The starting design was a 63-residue minibinder against an M23 family metallopeptidase from Chitinophagaceae, possibly one domain of the full protein.

Target: MKFACTILLFLISGSILHAQTQSDYSIRELKNGSFTTDKTYIYALPFQKGKKVYLVQAYDSKFSHKGENALDFKVKEGTTICAAREGTVIAVRSDSDKGGLKPEHLSDGNFISIQHSDGSVAHYWHLKKDGVVVKVADKVVKGQVIGYSGNTGYSAFPHLHFEVVQNGNQVPTRFSTKKGIKYLRPSKKYLVP

Starting design: MSFVKDPNEPLTPEERKAVIKELLEYAKRNGYPYVTEESFKKFDLEYATLRQLVQIMFYLASD

This is the structural model for those sequences.
């Protein structure tokens, strides 16, 4: 009770629910024009052209030991998923039809992992049963259909969980959107160009 | 000083009830009409973490 009330007080007093992006350190860089020198890869939104997608607000990462740069896109189950960047498929799973918030579902997620030329790996999680249309060792091009979203694994609702890992850490990603190149912000909708 | 629970640990039933109550009040203040006690009951929340309850609220709010 007391412990839960303390958490709620921080969370509900307003400032903790601040919609922080993939990297809070990027906000000042965005305002100061740091993107004019930014040479990081420009990802495609992992959906078909013309799709409008909502980024679910994530918990403020100030209370974790690692930055959380994963993205949760609210999409209906069965939404077409496209490769955000070209690379080689290094791992897949598509045989699970199980999901939920019980600990047993931590190992039930369907996924695709794609390794890029710079050694980073993109992970596409919660795909539907039999919803992976690529196999290990396949080379994919940016925007190629690779699978279909679901709600498998440790997941409460239909969405795509997308993250890029480099050197063991989740890294921020910027995307080409209809309104330009952006580091995505939660609680916003983006149109796939 | 206040003690912050790890947002990724499952909540006890008492903690979960308190968190949901506060999230419902937050939703009312912010005009999120689809965030209701009935909406939360549609999810299996027995093992839900603080992070997941907050995500569920914003998922519901995005309708």

All structures and binding outcomes here came from computation, and none was measured.

The binder sat mainly on its third helix. Its Arg51 formed a salt bridge with target Glu68, Gln52 hydrogen-bonded to target Tyr154, and Gln55 to target Asp72. Binder Ile56 and Tyr59 lay against target Phe157, while the tail reached target Lys74 through Ser62 and Asp63. Each mutant was built on and compared with the reference, the best design up to that point, initially this one.

## Mutant 1: F3E

Binder Phe3, in the opening loop, only grazed the target's Phe3 and Thr6. With glutamate there, predicted affinity was essentially unchanged, and the reference stood. The new side chain merely brushed target Phe3 and Ile7, so little contact seemed to be at stake.

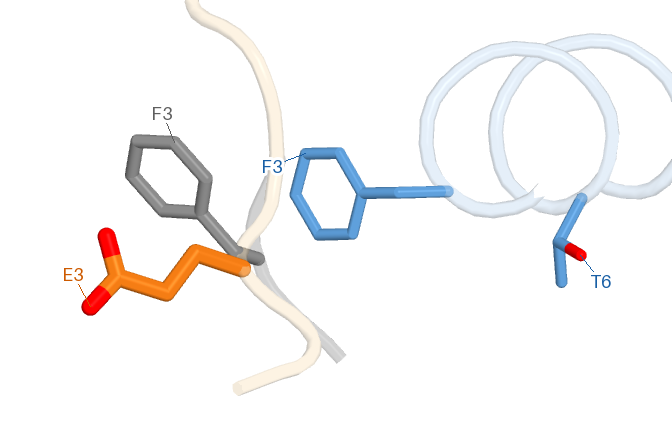
F3E near target Phe3 and Thr6, with the old side chain gray, the new one orange and target residues blue. In every panel, a dashed line is a polar contact in that particular model; a bond that most other predictions lack is treated as absent in the text.

## Mutant 2: Q55K/S62D

Binder Gln55 hydrogen-bonded to target Asp72 and touched Phe157; Ser62 lay against target Tyr54 and hydrogen-bonded to Lys74. Predicted affinity rose sharply, and this mutant became the reference.

The binder resettled, with Lys55 forming a salt bridge to target Asp72 and lying along Val56, Gln57 and Phe157. Binder Asp62 bridged to both Lys74 and Lys189 of the target. Replacing neutral groups with complementary charges probably helped, though the credit could not be divided between the mutations.

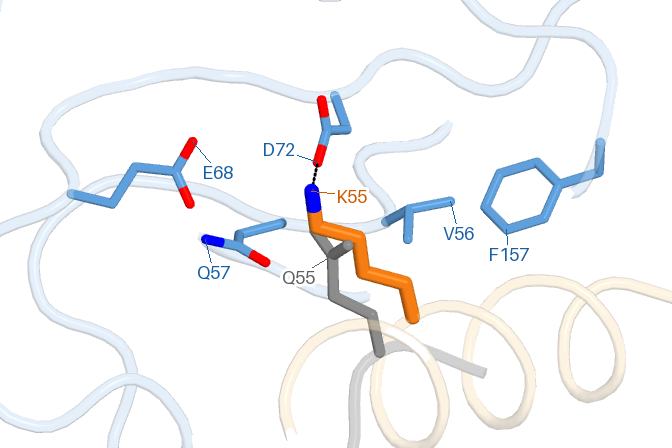
Q55K among target Val56, Gln57, Glu68, Asp72 and Phe157.

## Mutant 3: A61R

Ala61, on the binder's third helix, had minimal contact with target Tyr54. The arginine mutant ranked lower and was dropped. Arg61 only skimmed target Gln57 and Ser187, and the binder moved, taking its Phe58 off target Val56 and Phe63. The long side chain may have disturbed the seating without finding a partner.

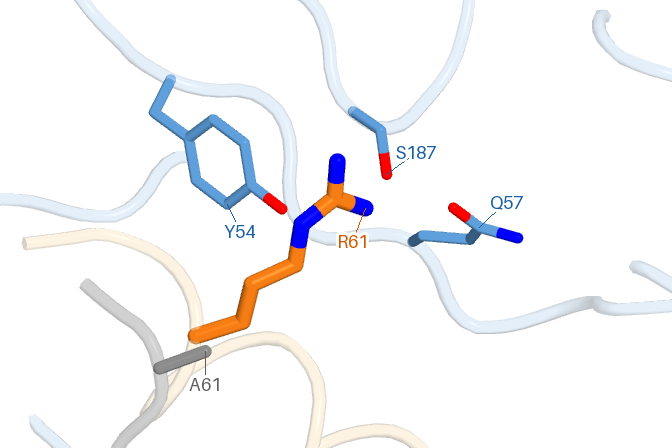
A61R with target Tyr54, Gln57 and Ser187.

## Mutant 4: K55Q/F58Y

Binder Lys55 held the salt bridge to target Asp72. Phe58 rested on target Val56, Phe63 and Ser187, with a backbone hydrogen bond to Tyr54. The pair ranked level with the reference and was not kept.

In a shifted pose, Gln55 made a neutral hydrogen bond to target Asp72, and Tyr58 touched target Val56, Pro186 and Ser187. Either both mutations mattered little or their effects cancelled.

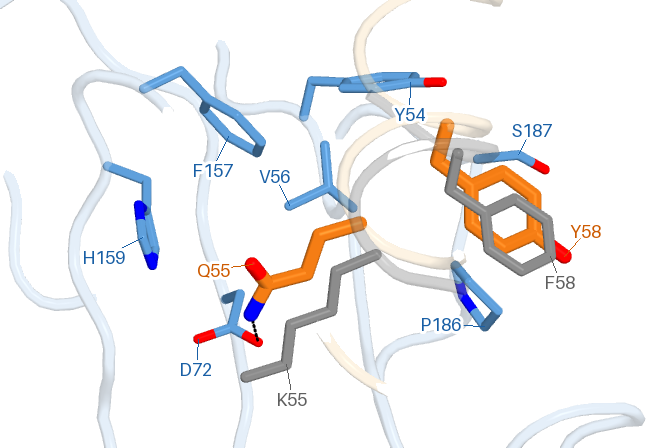
K55Q/F58Y with target Tyr54, Val56, Asp72, Phe157, Pro186 and Ser187.

## Mutant 5: S2T/R51E

Binder Ser2 had no lasting target contact, whereas Arg51 was salt-bridged to target Glu68. The modelled interface deteriorated, leaving the reference in place. Thr2 also stayed free, but Glu51 put a negative charge beside target Glu68, and binder Tyr26 left target Lys62 and Phe63. Repulsion replacing attraction was the likelier cause, although it was not tested alone.

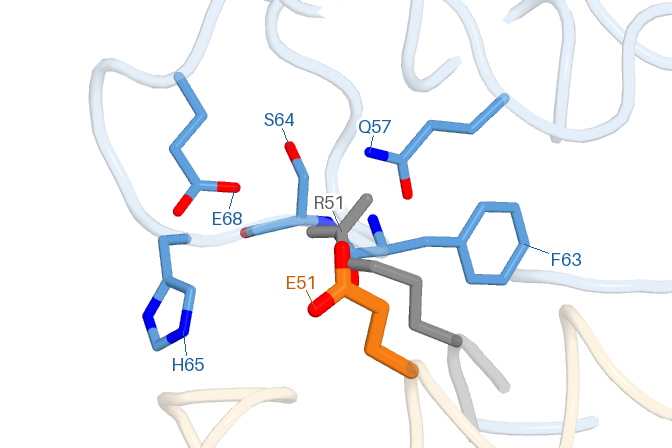
R51E near target Gln57, Phe63, His65 and Glu68.

## Mutant 6: L23Y/D44Q

Leu23 of the binder's first helix lightly touched target Phe63, and Asp44, in a loop, paired with target Lys102. Predicted affinity fell steeply, and both mutations were discarded.

Tyr23 found no stable partner, and Gln44 traded the salt bridge for a hydrogen bond to the backbone of target Leu101. As the binder moved, its Tyr26 lost target Lys62 and Phe63. The missing charge, the extra bulk or both could have been responsible.

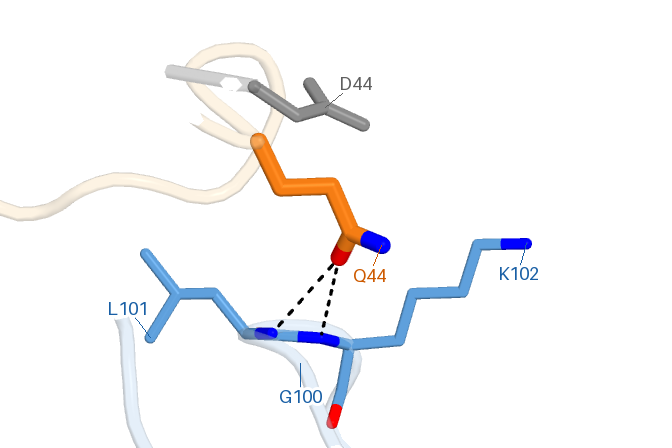
D44Q beside target Gly100, Leu101 and Lys102.

## Mutant 7: D44N/I56V

Here the binder's Asp44, partner of target Lys102, changed together with Ile56, which covered target Ala156 and Phe157. This mutant ranked below the reference and was set aside. Neutral Asn44 hardly reached target Leu101 or Lys102, and the shorter Val56 kept only Phe157. A salt bridge and a hydrophobic contact went at once, and either might explain the decline.

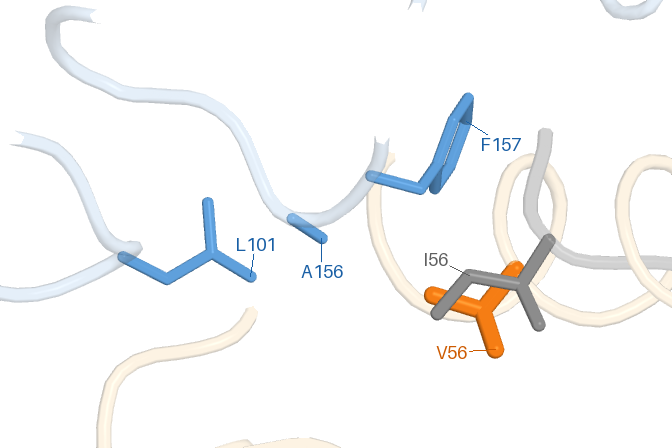
I56V with target Leu101, Ala156 and Phe157.

## Mutant 8: Q52D

In the reference, binder Gln52 leaned on target Leu101 and Tyr154 but no longer made its original hydrogen bond. Aspartate improved the modelled interface and was carried forward. Asp52 kept both contacts and hydrogen-bonded to target Tyr154. A short carboxylate is a good acceptor for a tyrosine hydroxyl, which plausibly outweighed the loss of binder Tyr47's backbone hydrogen bond to the same residue.

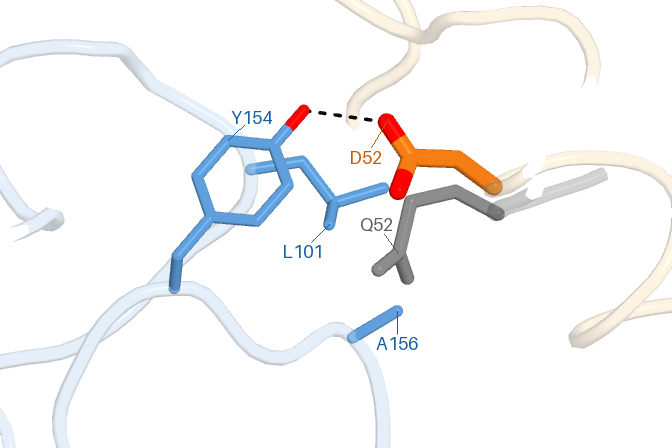
Q52D with target Leu101, Tyr154 and Ala156.

## Mutant 9: K55N/Y59D

Binder Lys55 bridged to target Asp72 and touched Val56 and Phe157. One turn along, Tyr59 lay against target Lys74 and Phe157, with a backbone hydrogen bond to Lys74. The mutant ranked far lower and was rejected. It could not be placed reliably, so no new contacts could be read. Removing a positive charge and an aromatic ring together probably stripped the centre of the interface.

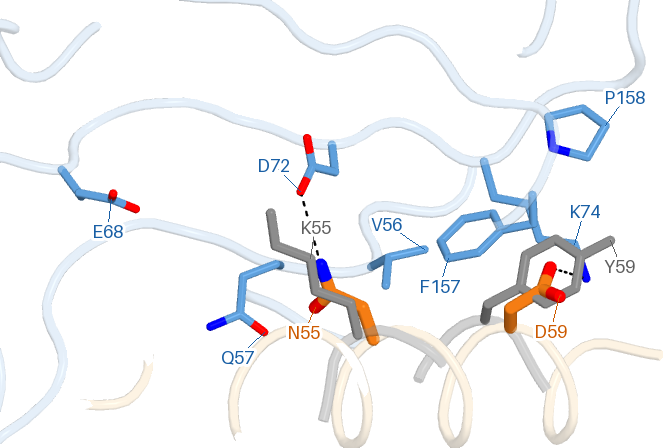
K55N/Y59D with target Val56, Asp72, Lys74 and Phe157.

## Mutant 10: E22M/F58E

Binder Glu22 made no regular contact, and Phe58 held a backbone hydrogen bond to target Tyr54. A large fall in predicted affinity ruled the pair out.

Met22 stayed off the target. Glu58 hydrogen-bonded to target Tyr54 and Ser187 and touched Val56 and Gln57, while binder Tyr26 lost target Phe63. Those bonds may not have repaid the cost of burying a charge beside valine, though an effect of E22M could not be excluded.

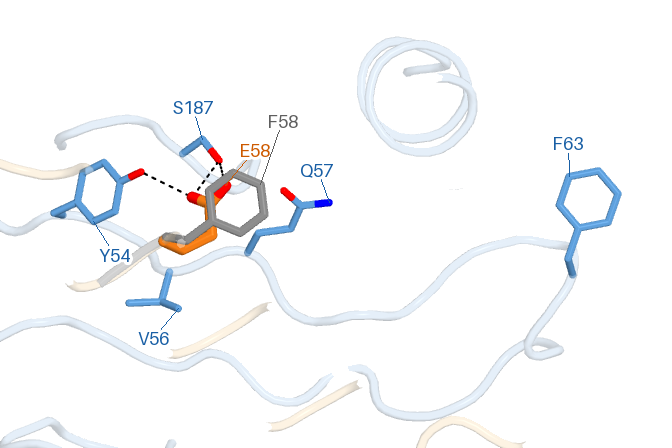
F58E among target Tyr54, Val56, Gln57, Phe63 and Ser187.

## Mutant 11: E15W

Glu15, on the binder's first helix, had no consistent partner on the target. Tryptophan left the ranking about where it was, and the reference was retained. Although the binder moved, Trp15 found no partner either, suggesting that this position lay outside the interface.

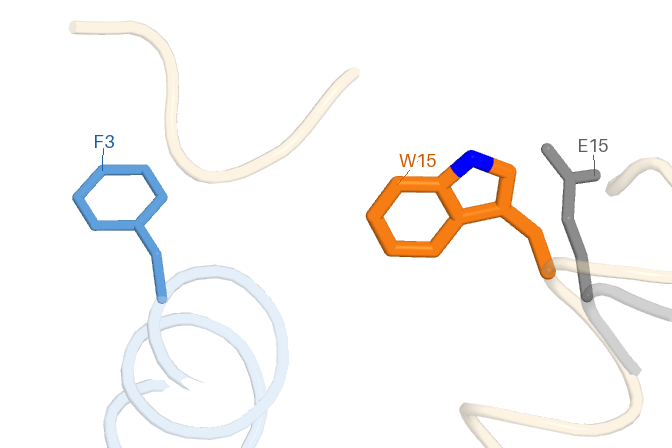
E15W with target Phe3.

## Mutant 12: F58Y

Binder Phe58, whose steady contact was the backbone hydrogen bond to target Tyr54, was now changed alone. Predicted affinity rose, making this the new reference.

Tyr58 kept that bond and settled against target Val56, Phe63 and Ser187, while binder Arg51 and Lys55 gained contact with target Gln57. A ring with a polar tip appeared to suit this partly greasy, partly polar patch, although no hydroxyl hydrogen bond was seen. In hindsight, K55Q may have masked this benefit in mutant 4, but that background lacked Asp52.

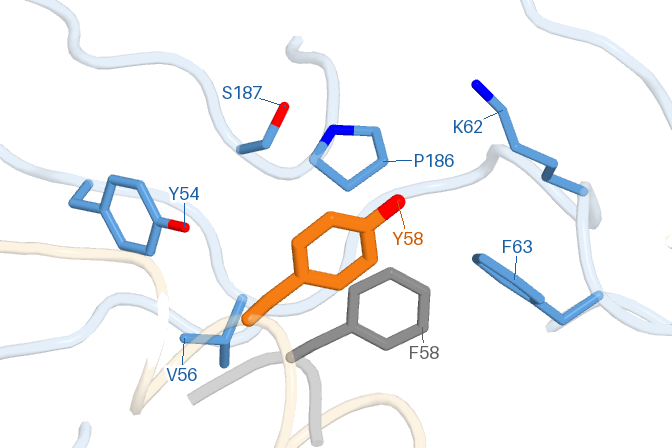
F58Y with target Tyr54, Val56, Phe63, Pro186 and Ser187.

## Mutant 13: Y59S

Binder Tyr59 rested against target Lys74 and Phe157 and bonded to Lys74 through the backbone. With serine, the modelled interface deteriorated badly, and tyrosine stayed.

Ser59 preserved the backbone bond and some contact with target Phe157, but no longer lay along Lys74. Binder Ile56 also lost target Phe157, and Asp62 its backbone bond to Lys74. A new salt bridge from binder Asp63 to that lysine did not compensate. The ring had probably supported this whole cluster.

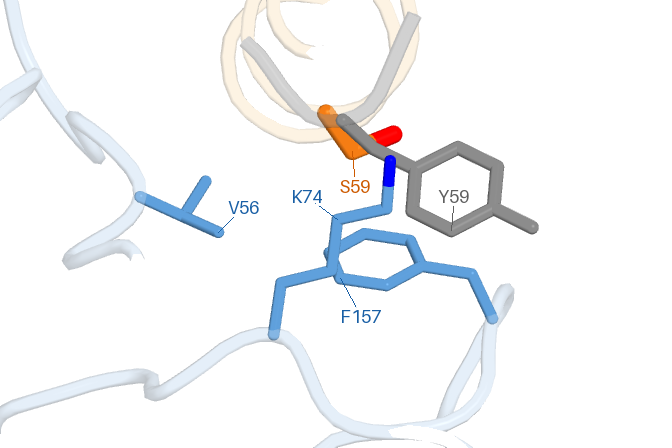
Y59S with target Val56, Lys74 and Phe157.

## Mutant 14: K55E/Y59F

Binder Lys55 paired with target Asp72 alongside Gln57 and Phe157, and Tyr59 contacted target Lys74 and Phe157. The double mutant ranked lower and was not adopted. Phe59 reproduced the tyrosine's contacts, whereas Glu55 set its negative charge next to target Asp72. That pointed to the charge reversal, without proving that the tyrosine hydroxyl was dispensable.

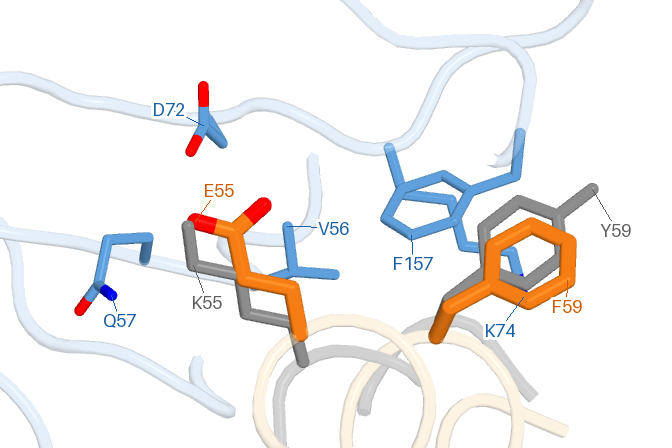
K55E/Y59F with target Gln57, Asp72, Lys74 and Phe157.

## Mutant 15: P7K

Pro7, in the binder's opening loop, sat against target Ser64 and Lys66. Lysine lowered predicted affinity, so proline remained. Lys7 touched target His65 instead, and the binder's Leu23, Tyr26 and Met57 all came away from target Phe63. Proline's rigidity may have helped hold the arrangement that gathered these residues around the ring.

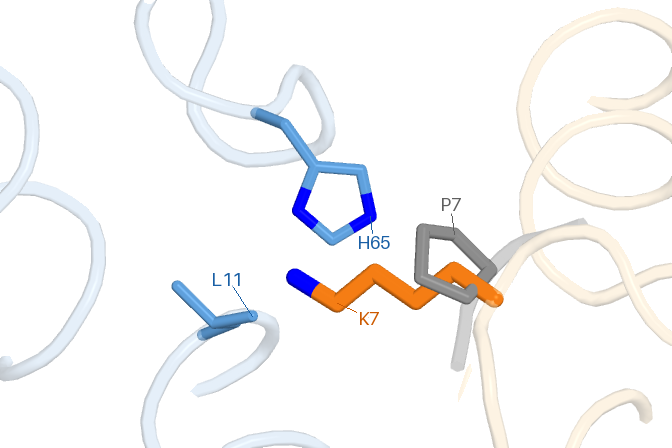
P7K with target Leu11 and His65, the old binder laid onto the new pose.

## Mutant 16: R51T

Binder Arg51 lay along target Gln57 and formed the salt bridge with Glu68. Threonine ranked lower, and the reference held. Short and uncharged, Thr51 scarcely reached either residue. Together with mutant 5, this suggested that the position needed a long, positive side chain, and that simply avoiding repulsion was not enough.

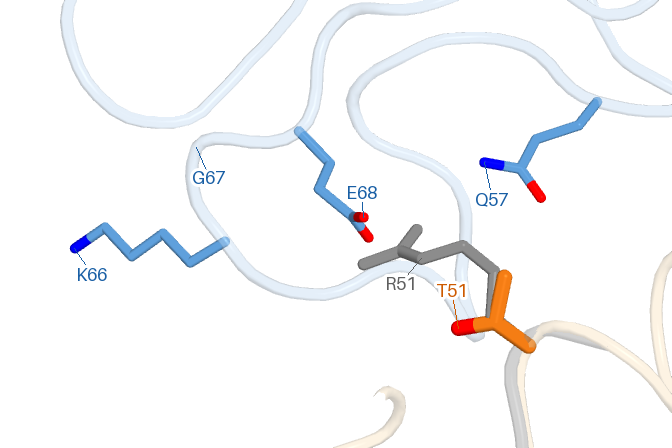
R51T near target Gln57, Lys66, Gly67 and Glu68.

## Mutant 17: D62G

Binder Asp62 touched target Tyr54, bridged to Lys74 and Lys189, and made a backbone hydrogen bond with Lys74. The modelled interface deteriorated with glycine, which was not kept. Gly62 retained only faint contact with target Tyr54 and Lys74. The lost salt bridges, perhaps with a floppier tail, were the likely cause, supporting a contribution from Asp62 in mutant 2.

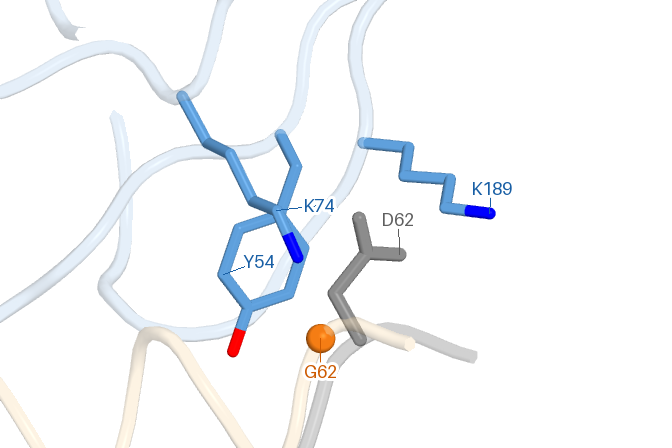
D62G with target Tyr54, Lys74 and Lys189.

## Mutant 18: D44E

Binder Asp44 was salt-bridged to target Lys102. Lengthening it to glutamate made no appreciable difference to predicted affinity, and the reference stayed. Glu44 kept the bridge and also rested against the lysine. Charge seemed to matter more than length, consistent with the declines of both double mutants that neutralised this position.

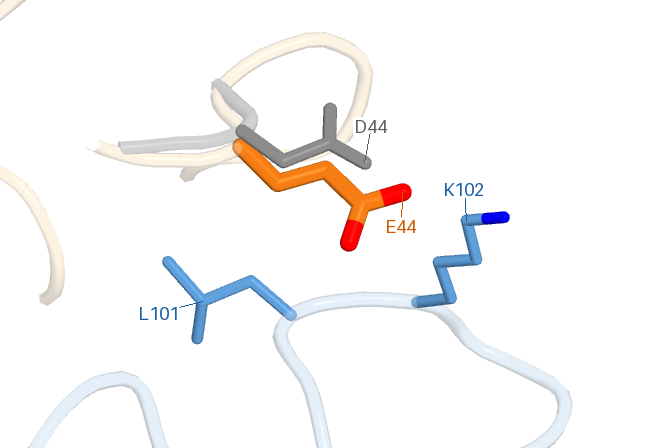
D44E beside target Leu101 and Lys102.

## What the target favored

The best design overall was mutant 12, carrying Q52D/Q55K/F58Y/S62D. It ranked far above the start, and its modelled interface was confident.

Final design: MSFVKDPNEPLTPEERKAVIKELLEYAKRNGYPYVTEESFKKFDLEYATLRDLVKIMYYLADD

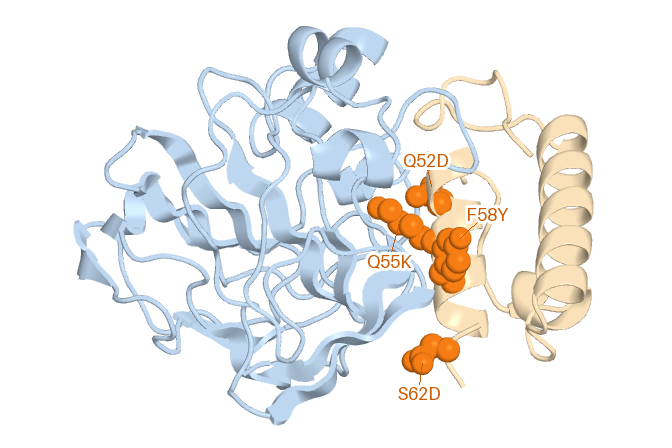
The final complex, with the target pale blue, the binder pale orange and side chains that differ from the start as orange spheres.

The predictions favored a third helix and adjoining loops whose charges matched the target's. On the binder, that meant arginine at 51 for target Glu68, lysine at 55 for target Asp72, aspartate at 62 for target Lys74 and Lys189, and either acidic residue at 44 for target Lys102. Aspartate at 52 suited target Tyr154. The preferences at 44 and 55 rested mainly on double mutants and were less certain.

Between these charges, the models favored tyrosine at binder position 58 against target Val56, Phe63 and Ser187, and an aromatic ring at 59 against target Lys74 and Phe157. They also supported keeping binder Pro7 and, more tentatively, Ile56. Several lower-ranked mutants lost contact with target Phe63, which the final binder surrounded with Phe3, Leu23, Tyr26, Val54 and Met57.

The changes to avoid, by these predictions, were acids facing target Glu68 or Asp72, loss of the salt bridges, small or charged replacements for the rings at binder positions 58 and 59, and arginine at binder position 61.